The target is a helix-turn-helix type 11 domain-containing protein from Planctomycetota. The site of interest combines an arginine-rich helix, a neighbouring loop with leucine and tryptophan side chains, and a further stretch where a helix runs out into a loop.

Target sequence: MSNPNITTEEAARCLRLLKAADKPMTAALIAARLYLSGSRETQRRHVRALIKHLRDECGTHIIATLWGGYFLTDDLQLWRDYNEGRSITAKRIFAEVHKRKRMLQDRTGQGFLFGQRMSVGLG

Starting minibinder, 68 residues: MTLREVDRIGARNPRAGLRALRRYLRRRAASGRVSPATRRWIRERLAGMRRVRSSEEFDNVVDSAAEL

Structure prediction before any mutation:
């Protein structure tokens, strides 16, 4: 039996994973990347505690998708919609998760690829 | 029944786990003390469970339900 302990370092690593992700991350994937021990159930509970800690103590806007993946957002309207129990489409989710990459790559009309060869939010 | 119990049931039998999760969510909604936002949240999860096809997807829906 173990007591899940949330450390500031674990929380920071979890936040870094969410910031760097190019799609929502499941609790199982987060647990694997943090090298958490224990059963799958224990690991997932630990991840849920980390998410709660980040929301409660660090003010981060972390959305749990219908399919169980977590993603970070700075979009206050999206955060409000989530807290009001509204559906959030796959298109909105992927657009938000990919936002940081677009900012770094300067995705203007002369950007990396001619047109949009990849569909975001296929759902 | 608790969400941990639902999780354990689903680990042994995903179909039984889904039935237990639906029951859990329905009982939560019927308790009479849920906000409109929570009620919409529950409806969305109940509808989405029709698409669950794997134990990983079940685990993800359970983790999402823990947000209640």
């Amino acid at each position: 039996m173990s007591n899940p302990n949330i450390t500031t370092e674990e929380a920071a690593r979890c936040l870094r994973l969410l910031k760097a992700a190019d799609k929502p991350m499941t609790a199982a994937l987060i647990a694997a990347r943090l090298y958490l021990s224990g059963s799958r159930e224990t690991q997932r509970r630990h991840v849920r505690a980390l998410i709660k800690h980040l929301r409660d103590e660090c003010g981060t806007h972390i959305i749990a998708t219908l399919w169980g993946g977590y993603f970070l957002t700075d979009d206050l309207q999206l955060w409000r919609d989530y807290n009001e129990g509204r559906s959030i489409t796959a298109k909105r989710i992927f657009a938000e998760v990919h936002k940081r990459k677009r900012m770094l790559q300067d995705r203007t009309g002369q950007g990396f690829l001619f047109g949009q060869r990849m569909s975001v939010g296929l759902g | 029944m608790t969400l941990r119990e639902v999780d354990r049931i689903g680990a042994r039998n995903p179909r039984a786990g889904l039935r237990a999760l639906r029951r859990y969510l329905r009982r939560r909604a019927a308790s009479g003390r849920v906000s409109p936002a929570t009620r919409r949240w529950i409806r969305e999860r109940l509808a989405g469970m029709r698409r669950v096809r794997s134990s990983e997807e079940f685990d993800n829906v359970v983790d999402s339900a823990a947000e209640l």

All structures here are computed, and each change in binding reflects a prediction of the interface, not a measurement.

In the starting model, binder Asp7 on helix 1 and Asp59 and Asp63 on helix 4 face the target's Arg40, Arg44 and Arg48. Binder Asn60 lies against target Thr26 and Trp67, while binder helix 3 runs past target residues 84 to 87. Each mutant is made from the best design so far, called the reference, and compared with it. Swaps always refer to binder residues.

The predicted binding outcome for D63S, with the starting design as the reference, is a large loss. Binder Asp63, on helix 4, forms salt bridges with target Arg44 and Arg48. Serine is shorter and uncharged, and the mutant cannot be placed reliably on the target. The likely lesson is that these arginines need a charged partner, and a hydroxyl is too little.

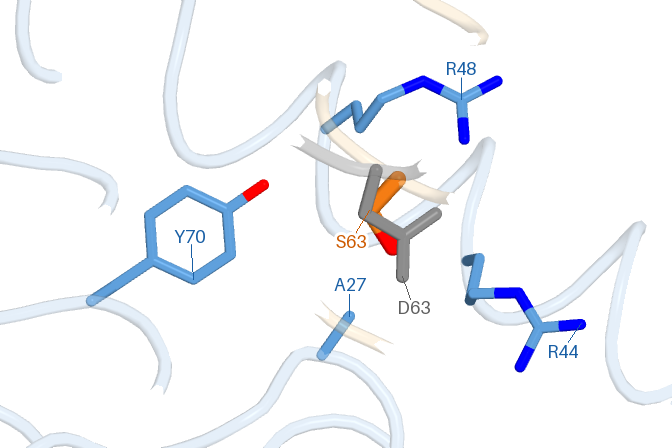
D63S is shown with the old side chain in gray, the new one in orange, and target residues including Arg44 and Arg48 in blue. Throughout, dashed lines are the polar contacts of just the one model drawn; the text counts only contacts that most of the models share.

Modelling of D7L against the target places it far below the reference. Binder Asp7 on helix 1 pairs with target Arg44, but also sits near the like charge of target Glu41. Leucine removes attraction and repulsion together, and no dependable binding arrangement emerges. The salt bridge appears to be worth more than the repulsion costs.

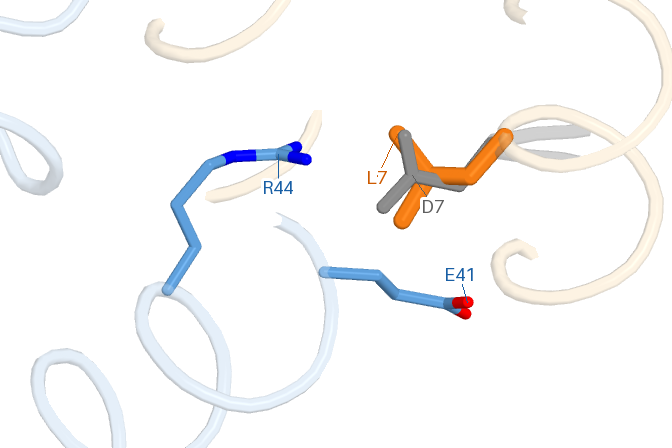
D7L, laid onto the reference pose, is shown beside target Glu41 and Arg44.

Carrying R51A, the binder is expected to hold the target about as well as the reference does. Position 51 lies in a binder loop, where neither arginine nor alanine keeps a lasting contact with the target. Binder Asn60 stops resting on target Trp67, at no evident cost. The swap is not kept.

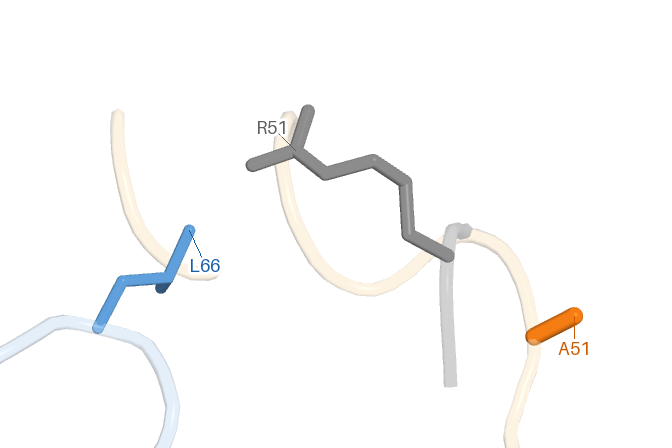
R51A is shown with target Leu66.

S55R seems to enhance predicted affinity. Binder Ser55, on helix 4, has no consistent partner, whereas the longer arginine reaches target Arg40 and lies against it. It also brings positive charge close to target Arg40 and Arg44, so charge pairing does not explain the gain. The added contact may help, as may the disappearance of a like-charge approach between binder Arg40 and target Arg86. This mutant becomes the reference.

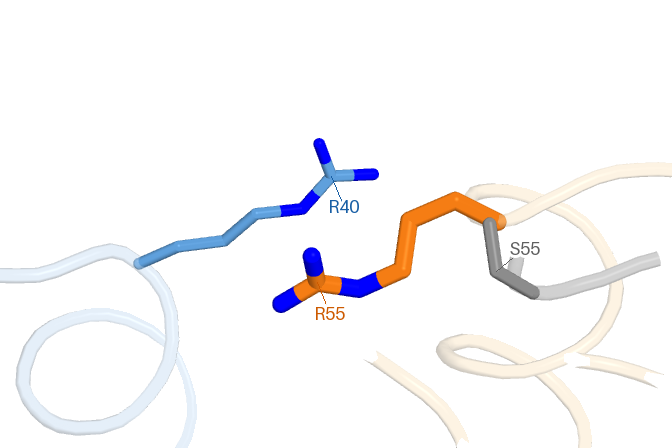
S55R is shown next to target Arg40.

The verdict on N60L/E67Q is reduced binding in the prediction. On helix 4, binder Asn60 touches target Thr26 and Gly68, and leucine touches Thr26 and Trp67 instead. Binder Glu67, in the terminal loop, has a salt bridge to target Arg55 and a hydrogen bond to target Tyr82. Glutamine gives these up, although it hydrogen-bonds to that arginine and adds packing against target Ile51 and Tyr70. The lost charge pair is a plausible cause, but the effects of the swaps cannot be separated. Neither is retained.

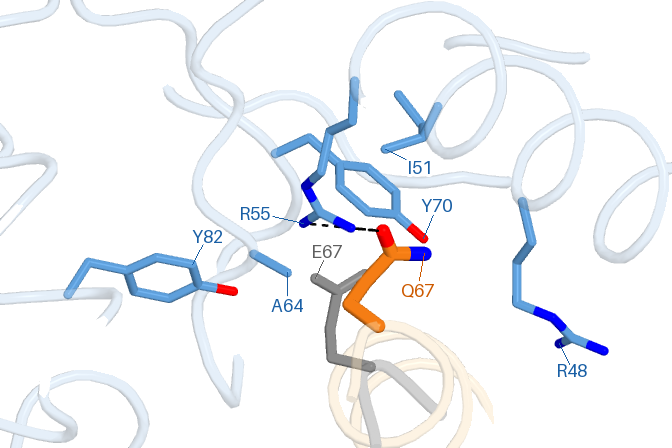
E67Q is shown among target Ile51, Arg55, Ala64, Tyr70 and Tyr82.

Next comes D7K, and the computed result is a large loss. Lysine puts a positive charge where binder Asp7 pairs with target Arg44, and the mutant finds no convincing position on the target. Nearby target Glu41 might be expected to welcome a lysine, but the arginine seems to set the preference here.

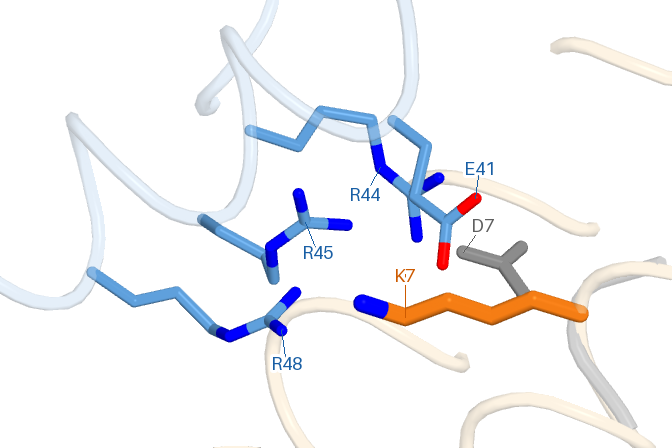
D7K is overlaid on the reference pose, with target Glu41, Arg44, Arg45 and Arg48.

For D63R, the predicted outcome relative to the reference is a steep drop in binding. The salt bridges from binder Asp63 to target Arg44 and Arg48 can no longer form, and the placement of the binder becomes uncertain. Repulsion between arginines may contribute, but neutral serine also fares very badly, so the missing carboxylate is the simpler explanation.

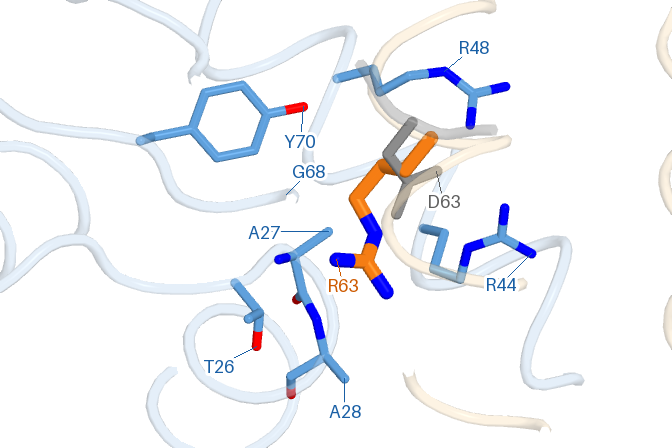
D63R is laid onto the reference pose, near target residues including Arg44, Arg48 and Tyr70.

Prediction places D7S below the reference. Serine at this helix 1 position only grazes target Glu41 and Arg44, and the salt bridge is gone. Binder Asp59 also loses its backbone hydrogen bond to target Arg44, and binder Asn60 leaves target Thr26. A small polar residue appears less disruptive than leucine or lysine, yet every replacement points to a preference for the acid.

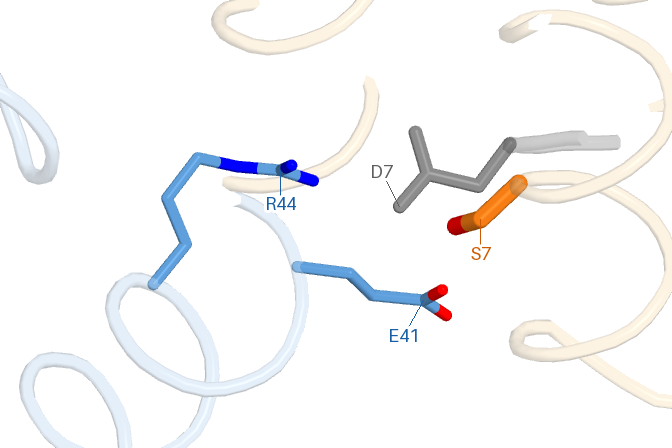
D7S is shown with target Glu41 and Arg44.

With R45Q/D59N, the binder's modelled interaction is much weaker than that of the reference. Binder Arg45, on helix 3, hydrogen-bonds to the backbone of target Ala64 and leans on Leu66. Binder Asp59 forms salt bridges with target Arg40 and Arg44. Each becomes a neutral amide, and no trustworthy complex results. Removing an acid opposite the arginine-rich helix would fit the earlier losses, but either swap could be responsible.

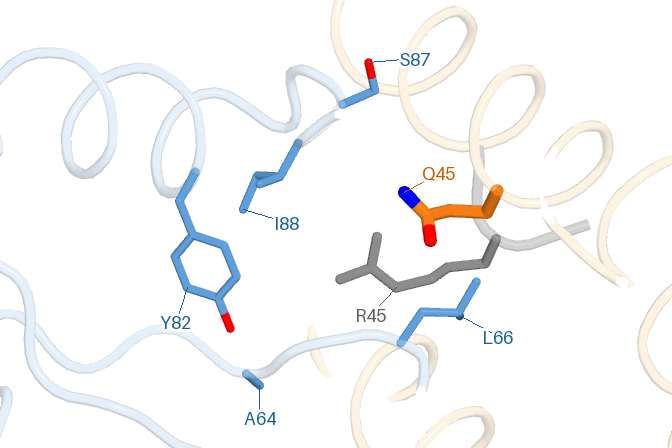
R45Q is shown with target Ala64, Leu66, Tyr82, Ser87 and Ile88.

R53V/S64P seems to diminish predicted affinity sharply. Binder Arg53 sits in a loop without a regular target contact, while binder Ser64 on helix 4 hydrogen-bonds to the backbone of target Thr65 and touches Leu66. The mutant has no well-defined docking. Proline lacks both the hydroxyl and the backbone NH that a helix relies on, which makes it the natural suspect, though it is not tested alone.

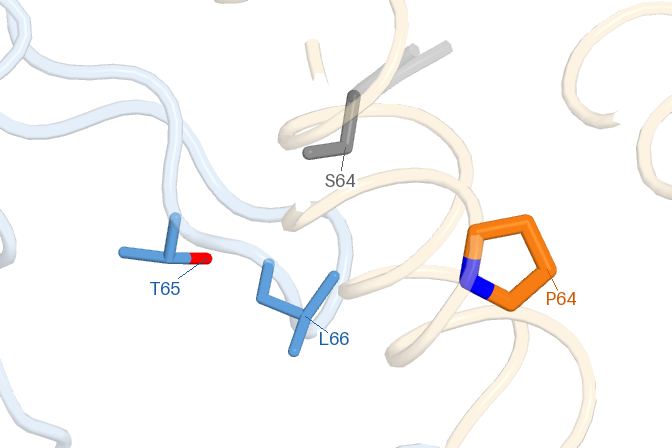
S64P, superimposed on the reference pose, is shown beside target Thr65 and Leu66.

The computed verdict on R55F/A66R is greatly reduced binding. Both positions are on helix 4, where binder Arg55 rests against target Arg40 and binder Ala66 against target Arg48. The mutant's position is too uncertain for new contacts to be read. A bulky cation beside target Arg48 could crowd and repel it, but the phenylalanine may share the blame.

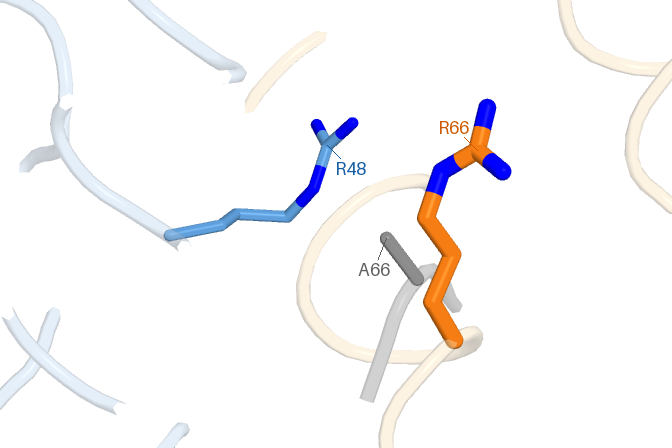
A66R is shown with target Arg48.

For V62D, the prediction is a heavy loss. Binder Val62 on helix 4 only brushes target Arg44, and with aspartate there the binder has no settled place on the target. So faint a contact does not explain the result. Valine may support the binder's own hydrophobic packing, which a charge would upset. Being near a target arginine is evidently not enough to make a position suit an acid.

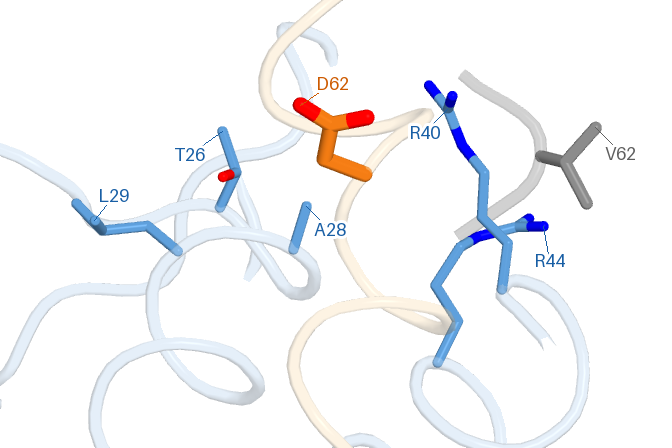
V62D is laid onto the reference pose, with target Thr26, Ala28, Leu29, Arg40 and Arg44.

The predicted binding outcome for R55Q/N60V, set against the reference, is a large gain. Binder Gln55 keeps the contact with target Arg40 without bringing a like charge to it or to Arg44. Binder Val60 keeps asparagine's contacts with target Thr26 and Gly68 and adds Leu66 and Trp67, a hydrophobic surface that should suit a compact nonpolar side chain.

On helix 3, binder Ala37 and Arg40 gain contact with target Glu84 and Gly85 respectively, while on helix 4 binder Asp59 and Ser64 give up hydrogen bonds. Reduced repulsion and better packing are both reasonable explanations, and neither swap can be credited alone. Both are carried forward in the new reference.

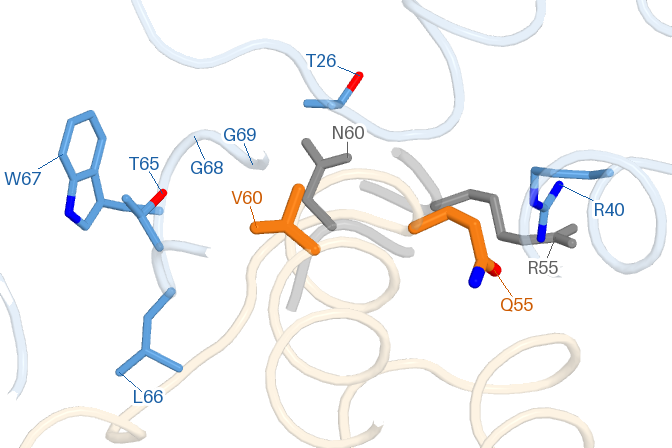
R55Q/N60V is shown with target residues including Thr26, Arg40, Leu66, Trp67 and Gly68.

Modelling puts W41R above the reference. Binder Trp41, on helix 3, lies against target Gly85, and their backbones share a hydrogen bond. Arginine hydrogen-bonds to the backbone of target Tyr82 and Arg86 and rests against Tyr82 and Gly85. The end of a helix tends to expose carbonyl oxygens, which probably suit a long, positive hydrogen-bond donor. Elsewhere, binder Val52 meets target Trp67 and binder Arg45 regains its bond to target Ala64. The swap joins the reference.

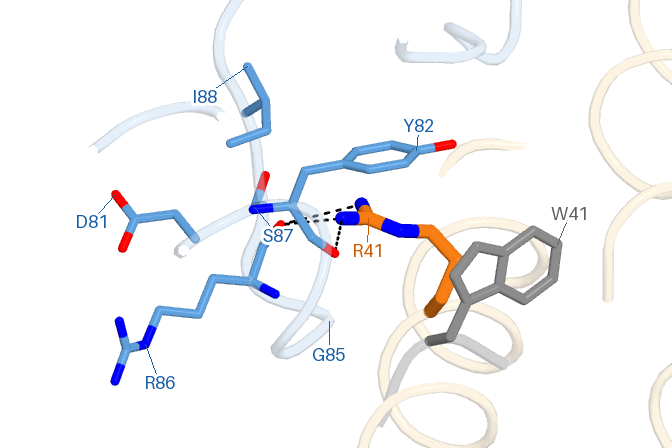
W41R is shown beside target residues including Tyr82, Gly85 and Arg86.

Carrying R41L, the binder is predicted to interact more weakly than the reference. Leucine settles against target Asn83 and Glu84, but its side chain cannot replace the hydrogen bonds to the backbone of target Tyr82 and Arg86. Binder Met49 and Val52 also lose touch with target Leu66 and Trp67. Since tryptophan and leucine both trail arginine, polar bonding seems more useful here than hydrophobic bulk. Binder Arg41 stays.

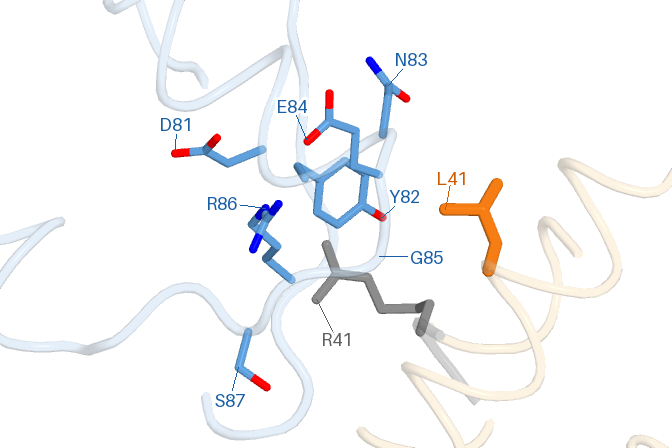
R41L is shown along target Asp81 through Ser87.

Q55E appears to cut computed affinity severely. Binder Gln55 lies against target Arg40, and glutamate keeps that contact and adds a salt bridge, so the local contacts do not explain the loss. There are changes farther off, on helix 3: binder Ala37 leaves target Glu84, and binder Arg41 trades its bond to the backbone of target Tyr82 for one to Asn83. These may signal a shift of the binder as a whole. An attractive new charge pair does not guarantee a better interface, and glutamine is retained.

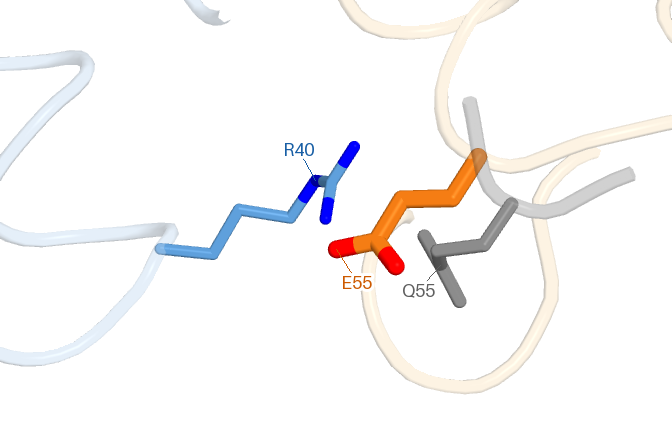
Q55E is shown next to target Arg40.

The verdict on R41M/E67R is much poorer predicted binding. Methionine cannot supply the side-chain hydrogen bonds that binder Arg41 offers the target backbone. Arginine in place of binder Glu67 sets a positive charge where an acid pairs with target Arg55 and bonds to Tyr82. No credible bound arrangement is found. Both swaps remove plausible anchors, and their shares of the loss are unknown.

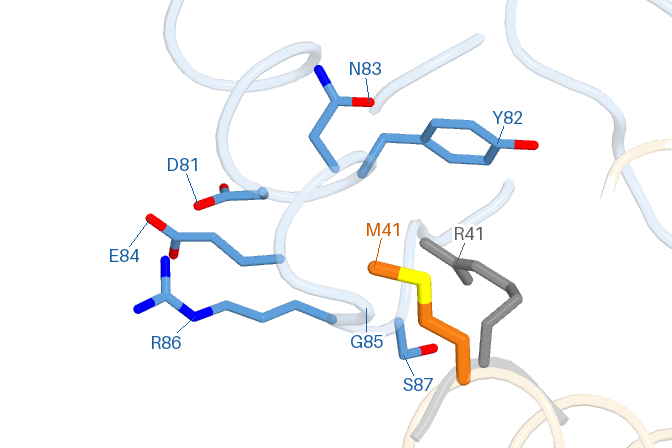
R41M is overlaid on the reference pose, along target Asp81 through Ser87.

Consider Q55R/V60N, for which the computed result is a loss. Binder Arg55 still touches target Arg40 and gains a salt bridge to target Glu41, but again sits near the positive charges of target Arg40 and Arg44. Binder Asn60 only skims target Thr26, Leu66 and Trp67, whereas valine sits against Thr26, Trp67 and Gly68. Binder Arg41 and Arg45 also lose hydrogen bonds to the target backbone. This reversal supports the glutamine and valine as a pair, still without separating them, and the reference stands.

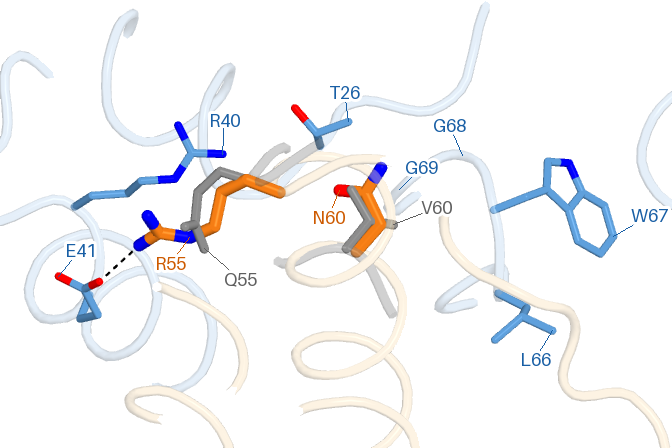
Q55R/V60N is shown with target residues including Thr26, Arg40, Glu41, Leu66 and Trp67.

The best design overall is W41R/S55Q/N60V relative to the start. It is predicted to bind far better than the starting design, and its interface is modelled with confidence.

Final sequence: MTLREVDRIGARNPRAGLRALRRYLRRRAASGRVSPATRRRIRERLAGMRRVRSQEEFDVVVDSAAEL

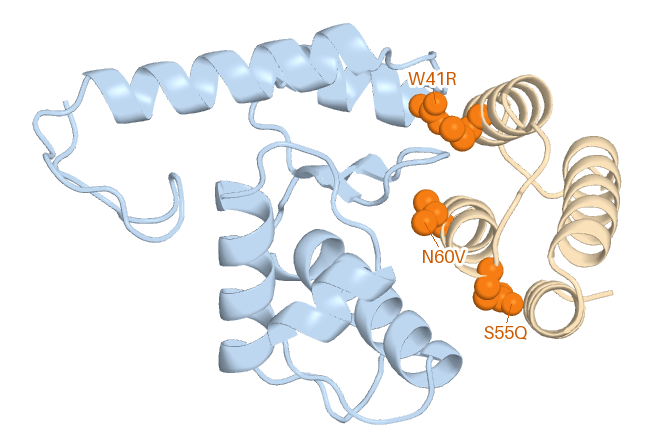
The final complex is shown with the target in pale blue, the binder in pale orange, and the side chains of W41R/S55Q/N60V as orange spheres.

The predictions favor a binder that meets this target's arginines with precisely placed acids. The clearest cases are binder Asp7, facing target Arg44, and binder Asp63, facing target Arg44 and Arg48. Binder Asp59, opposite target Arg40 and Arg44, and binder Glu67, opposite target Arg55, also look worth keeping, though that evidence comes from combined swaps. At binder position 41, the preference is for arginine, which can donate hydrogen bonds to the target backbone at Tyr82 and Arg86. A compact hydrophobic valine at binder position 60, against target Thr26 and Trp67, is favored together with a neutral glutamine at binder position 55.

The same predictions argue against neutralizing or reversing the anchoring acids, against leucine at binder position 41, and, less certainly, against proline within helix 4 or an arginine facing target Arg48. They also disfavor extra acids at binder positions 55 and 62: even opposite so positive a surface, the value of a negative charge depends on where it sits.